# Side-chain swaps in a minibinder against a Streptomyces ASCH domain-containing protein

The target was an ASCH domain-containing protein from an unclassified Streptomyces.

Target sequence: MDSTTQTLYFHPAYLDAVRSGRKTTTVRFRDPVEPGPVRMVFESDDEVVLSGAVTGTTSRAVAELTDADAVADGFRDLAELQDRLRFHYPDIAPTDEVTVVHFRLTD

Starting binder: QDFVELVISLVERNKRFRKVLSKRENRRRFVRILRRARREGLSDQETLERLLDLFLEIFKPDEADRFRIVYRHYRGQPREAIVGIVNIFAQ

This is the structural model for those sequences.
Amino acid sequence: MDSTTQTLYFHPAYLDAVRSGRKTTTVRFRDPVEPGPVRMVFESDDEVVLSGAVTGTTSRAVAELTDADAVADGFRDLAELQDRLRFHYPDIAPTDEVTVVHFRLTD
Amino acid sequence: QDFVELVISLVERNKRFRKVLSKRENRRRFVRILRRARREGLSDQETLERLLDLFLEIFKPDEADRFRIVYRHYRGQPREAIVGIVNIFAQ
């Protein structure tokens, strides 16, 4: 019937990090994501699409994120990850639960 | 915080929602839903459902599919649902 392939949307600034393998996770707030094949879309108008798969998810509070989480997300350290979370999710608080989505490219 | 104010805040800060709602007809329908919600005192859940009906029509099918997943996950939690619907677009 219809396609069951999930679509994940990324800010275009992360394209190089995803392609290079520096970014292997994405931290999401109130955006439930399931394991399995995904289309990874980096721009809505001039669509750049990569093929990948969500390999797993883990949940933790923002306050529980670590430098290792930040590096996997393509950032230098936790402070940079926290700044980018606040950029993407302005209302996010340290006690809010986020999902660390693990993915890999399949193309 | 007022639900209508929350919705406006989320949409105005989101590049994808701003682009879709920049089309005149889409914006007029969006504003009409919010005005009706305030004028008639619609519940947050009723307002969300009218917004979702609009969004399912005016966004791409794959985007609409993600909206449905978020809506079902946050069933009965309209504030969490609208946040999640906008948050599928990591901006």

All structures and binding effects described here were computed, not observed experimentally.

## p.Arg66Ile/p.Asn87Trp

With p.Arg66Ile/p.Asn87Trp, the complex was predicted to form far less readily than with the starting binder, which served as the first template. Binder Arg66, in helix 5, had formed a salt bridge with target Asp31 and hydrogen bonds to the Thr7 and Pro32 backbone, none of which an isoleucine side chain can supply. Binder Asn87, in helix 6, had hydrogen-bonded to the backbone of target Phe29 and rested against Tyr89. The candidate could not be docked reliably, and either swap may have been responsible.

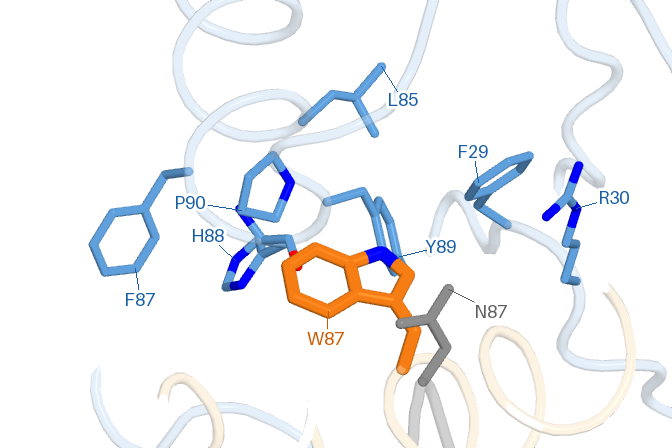
p.Asn87Trp laid onto the template's pose, with the old side chain gray, the new one orange and target residues, including Phe29 and Tyr89, blue. Here and below, any dashes link polar atoms that lie close in one sampled model; the text follows the consensus of the predictions, so the two can differ.

## p.Asn87Leu/p.Phe89Met

With p.Asn87Leu/p.Phe89Met in place, the target was predicted to be engaged less well than by the template. Leucine removed the amide of binder Asn87, while methionine replaced the helix 6 ring that had lain against target Tyr9 with a flexible chain. No dependable pose emerged to distinguish their effects.

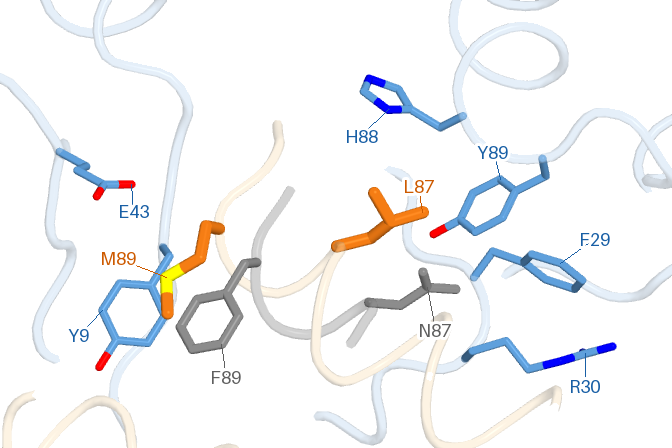
p.Asn87Leu/p.Phe89Met with target Tyr9, Phe29 and Tyr89.

## p.Gly84Trp

The p.Gly84Trp candidate's predicted affinity sank far below the template's. Binder Gly84, in helix 6, had only grazed target Arg30. The new binding mode was uncertain, but an indole probably needed more room than this close approach allowed.

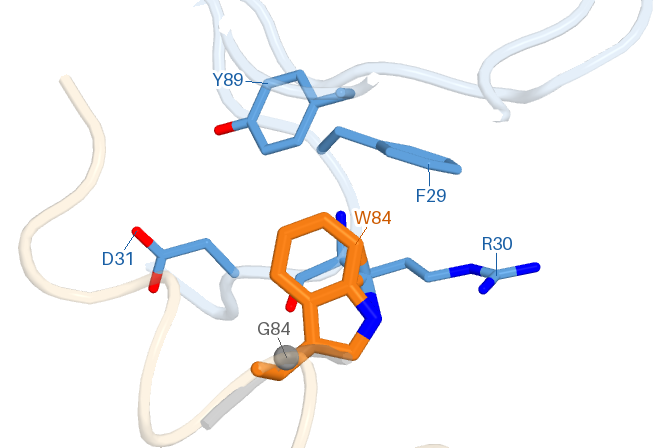
p.Gly84Trp with target Phe29, Arg30 and Asp31.

## p.Arg66Lys/p.Phe89Trp

The next pair, p.Arg66Lys/p.Phe89Trp, left predicted binding about unchanged. Binder Lys66 kept the bonds to target Asp31 and Pro32 but not Thr7. Binder Trp89 still lay against target Tyr9 and added a backbone hydrogen bond with His11. Gains and losses elsewhere may have canceled: binder Lys60 paired with target Glu47, for example, while binder Asn87 released target Phe29. The template was retained.

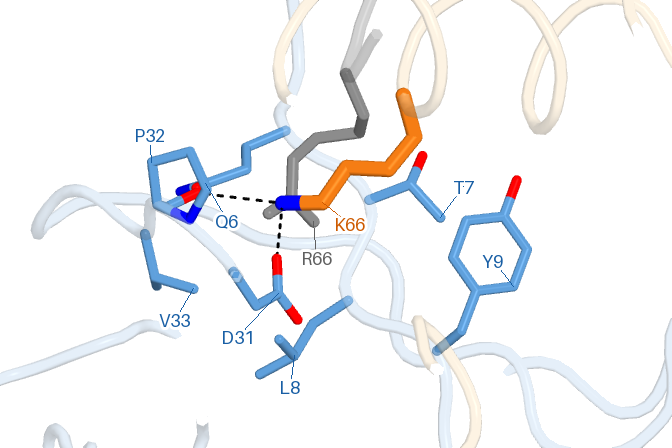
p.Arg66Lys with target Thr7, Asp31 and Pro32.

## p.Glu63Trp

With p.Glu63Trp, the binder's computed affinity fell. Binder Glu63, in helix 5, had leaned on target Tyr9 and made a backbone hydrogen bond with it. The bulkier ring may have disturbed that fit, although the pose was too uncertain to tell.

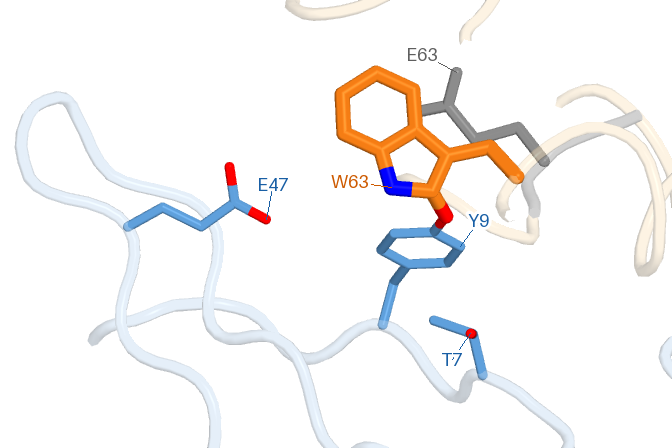
p.Glu63Trp with target Thr7, Tyr9 and Glu47.

## p.Arg13Phe/p.Asn87Leu

After p.Arg13Phe/p.Asn87Leu, the complex was expected to form much less readily. Binder Arg13, in helix 1, had touched target Pro90, and binder Asn87 had bonded to target Phe29. Both became hydrophobic, and no reliable placement was found. Both Leu87 candidates had now fared poorly, though each carried a second swap.

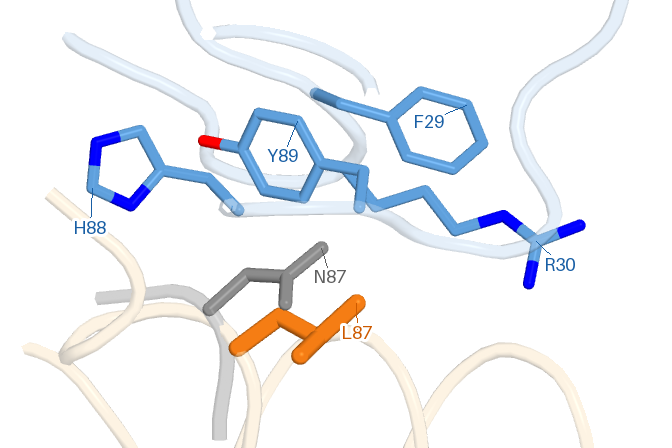
p.Asn87Leu with target Phe29, Arg30 and Tyr89.

## p.Arg66Leu/p.Gln91Leu

With p.Arg66Leu/p.Gln91Leu, modelled engagement of the target was far poorer than the template's. The binder's terminal Gln91 had merely brushed target His11 and His88, whereas Arg66 had held target Asp31. The pose was unresolved, but the contrast of leucine and isoleucine with the tolerated lysine suggested that position 66 needed a positive charge.

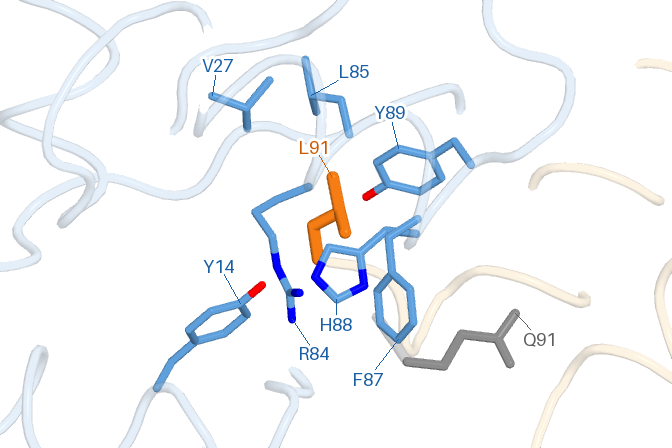
p.Gln91Leu laid onto the template's pose, with target Tyr14, Phe87 and His88.

## p.Ile88Tyr

The predicted affinity of the p.Ile88Tyr candidate dropped well below the template's. Binder Ile88, in helix 6, had fitted against target Tyr9 and Asp31. Tyrosine yielded no trustworthy complex, plausibly because its long, rigid ring overfilled that space.

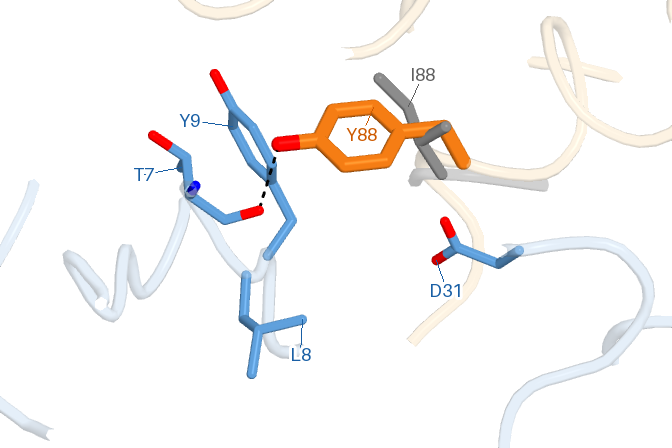
p.Ile88Tyr with target Tyr9 and Asp31.

## p.Ile88Val/p.Ala90Arg

The pairing p.Ile88Val/p.Ala90Arg helped predicted binding greatly and became the template. The smaller binder Val88 kept target Tyr9 but left Asp31. In the binder's terminal loop, Ala90 had scarcely reached the target; Arg90 hydrogen-bonded to target Thr26 and His88 and lay along Arg28 and His88, despite sharing a charge with Arg28. Binder helix 5 also gained contacts, while binder Arg13 and Arg16 lost theirs. Filling the space around position 90 probably contributed, although the swaps were not separated.

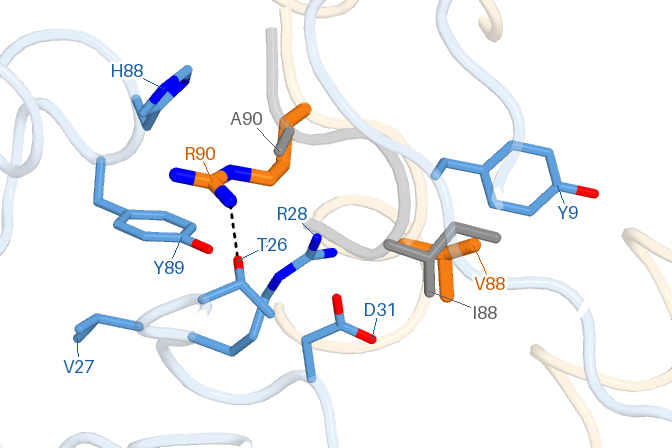
p.Ile88Val/p.Ala90Arg with target Tyr9, Thr26, Arg28 and His88.

## p.Asp62Asn/p.Phe89Val

With p.Asp62Asn/p.Phe89Val, computed affinity fell sharply. In binder helix 5, the neutral Asn62 gave up the salt bridge to target Arg39 and settled against Thr7. Binder Val89 lost target Tyr9 and only skimmed Glu43, and binder Arg90 lost its hydrogen bond to target His88. Removing the ring at position 89 was a plausible cause, though not an isolated one.

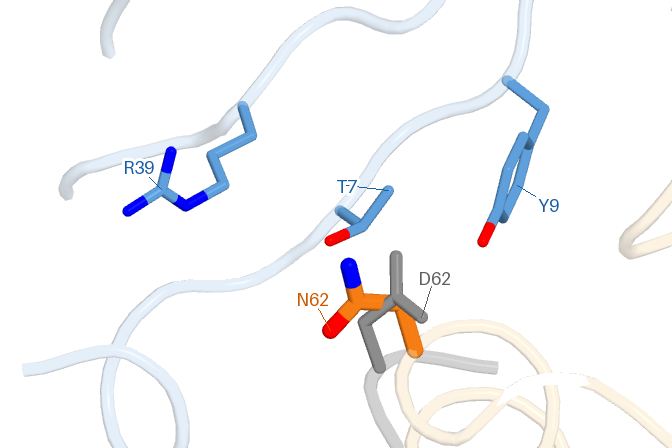
p.Asp62Asn with target Thr7, Tyr9 and Arg39.

## p.Asp62Glu/p.Arg75Gly

With p.Asp62Glu/p.Arg75Gly, the complex was predicted to form more readily, and this candidate became the template. Binder Glu62 also traded target Arg39 for Thr7, so that salt bridge appeared dispensable. Binder loop position 75 made no lasting target contact with either residue. Binder Gln91 gained a backbone hydrogen bond to target His88, but it had done so in the preceding candidate too. The contacts therefore left the improvement unexplained.

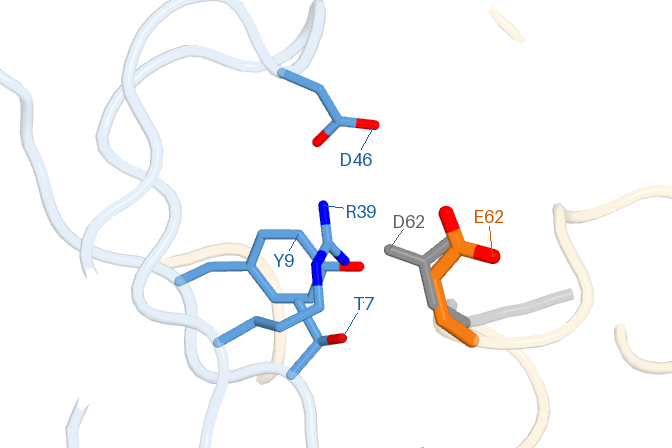
p.Asp62Glu with target Thr7, Arg39 and Asp46.

## p.Phe89Tyr

With p.Phe89Tyr in place, the target was predicted to be engaged less well than by the template. The binder's ring stayed on target Tyr9 and now also reached Glu43. Binder Arg66 and Arg90 gained contacts, while binder Ile69 lost target Glu34. These changes did not explain the decline, although sheltering the added hydroxyl without a hydrogen-bond partner may have carried a cost.

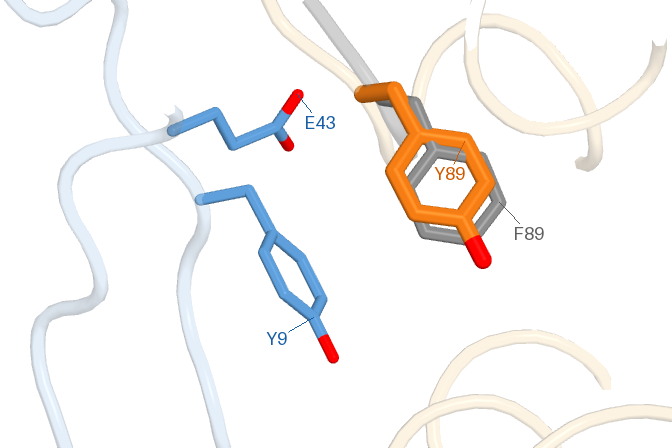
p.Phe89Tyr with target Tyr9 and Glu43.

## p.Glu80Lys/p.Asn87Tyr

The p.Glu80Lys/p.Asn87Tyr candidate's predicted affinity stayed about level with the template's. Binder Lys80, in helix 6, still rested on target Arg30 but brought a like charge close to it. Binder Tyr87 lost the hydrogen bond to target Phe29 and instead laid its ring against Phe29 and Tyr89. That bond was thus apparently not essential, perhaps because aromatic packing compensated. The template was unchanged.

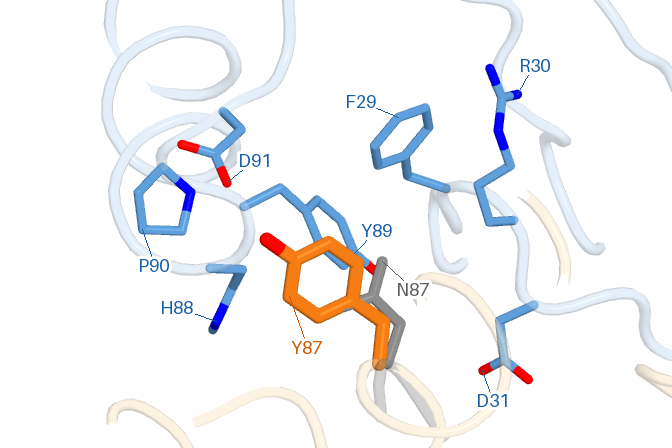
p.Asn87Tyr with target Phe29, Arg30 and Tyr89.

## p.Arg90Tyr

The single swap p.Arg90Tyr helped predicted binding and supplied the next template. Binder Arg90 had hydrogen-bonded to target Thr26 and the Val27 backbone, but sat near the positive Lys23 and Arg28. Binder Tyr90 nestled among target Tyr9, Phe10, Tyr14, Arg28, His88 and Tyr89, and formed a backbone-to-backbone hydrogen bond with His11. A neutral ring probably suited this largely aromatic pocket while relieving the repulsion.

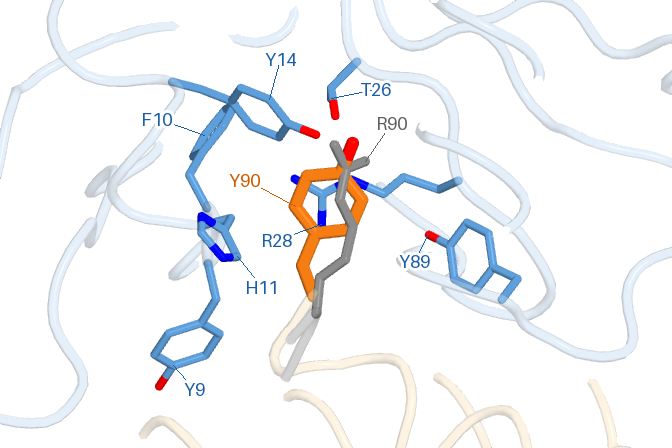
p.Arg90Tyr with target Tyr9, Phe10, His11, Tyr14 and Arg28.

## p.Asn87Tyr/p.Tyr90Thr

With p.Asn87Tyr/p.Tyr90Thr, modelled affinity fell. Binder Tyr87 again lay against target Phe29 and Tyr89. Binder Thr90 touched target Phe10 and His11 and hydrogen-bonded to Glu43, but abandoned most of the pocket, and binder Gln91 lost its bond to target His88. Because Tyr87 had been tolerated earlier, albeit alongside Lys80, the smaller residue at position 90 was the likelier cause.

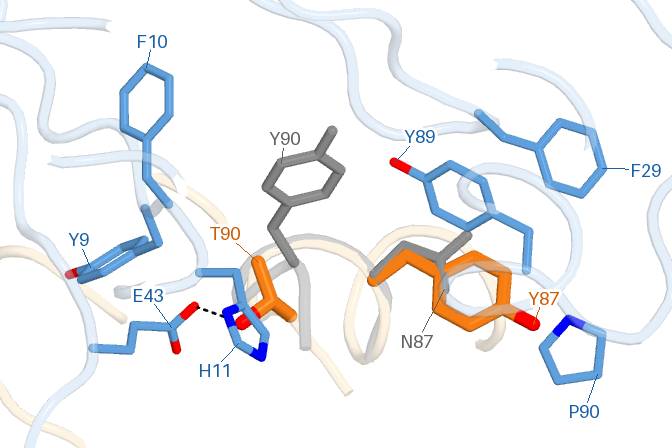
p.Asn87Tyr/p.Tyr90Thr with target Phe10, His11, Phe29 and Glu43.

## p.His73Trp/p.Val88Tyr

After p.His73Trp/p.Val88Tyr, the complex was expected to form far less readily. Binder His73, in helix 5, had rested on target Pro32, and binder Val88 on target Tyr9. With both enlarged, no credible pose was obtained. Tyr88 alone had been very unfavorable in the starting binder, so crowding there could have sufficed, and the effect of Trp73 remained unknown.

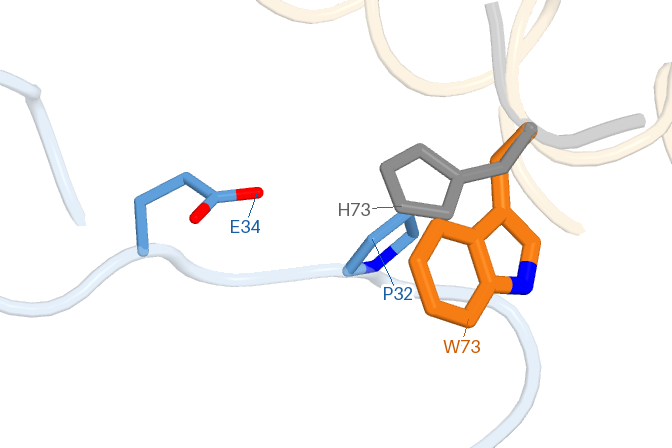
p.His73Trp laid onto the template's pose, with target Pro32 and Glu34.

## Final design and target preferences

The best design was the p.Arg90Tyr candidate, which differed from the start by p.Asp62Glu/p.Arg75Gly/p.Ile88Val/p.Ala90Tyr. It was predicted to bind far better than the starting binder, through a confidently modelled interface.

Final binder: QDFVELVISLVERNKRFRKVLSKRENRRRFVRILRRARREGLSDQETLERLLDLFLEIFKPEEADRFRIVYRHYGGQPREAIVGIVNVFYQ

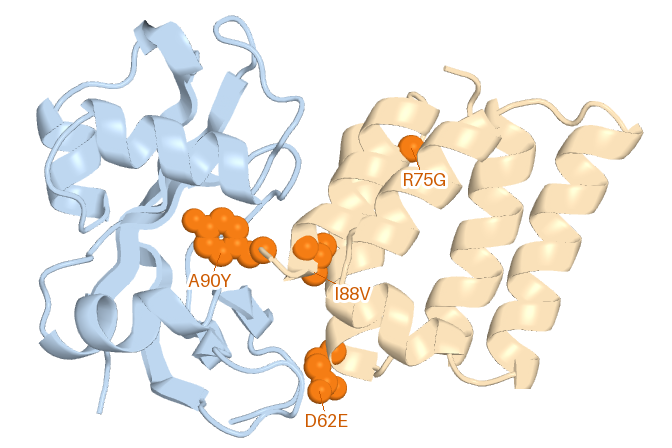
The final complex, with the target pale blue, the binder pale orange and side chains that differ from the start as orange spheres.

The predictions favored a neutral aromatic residue at binder position 90, filling the pocket around target Phe10, Tyr14, Arg28 and His88. Against target Tyr9, they favored a compact aliphatic residue at binder position 88 and phenylalanine at 89, where tryptophan was tolerated in a paired swap. Binder position 66 appeared to need a long, positive side chain for target Asp31. Asparagine or tyrosine suited binder position 87 beside target Phe29, and the glutamate at 62 was accommodated against target Thr7.

The remaining interface was largely inherited. Binder Ile69, Val70, His73 and Tyr74 covered target Pro32, binder Tyr74, Glu80 and Val83 flanked target Arg30, and binder Lys19 and Lys60 paired with target Asp45 and Asp46.

The predictions argued against tryptophan at binder positions 63 and 84 and tyrosine at 88 and 89. On the weaker evidence of paired swaps, they also disfavored aliphatic residues at 66, leucine or tryptophan at 87, and the loss of the ring at 89 or 90.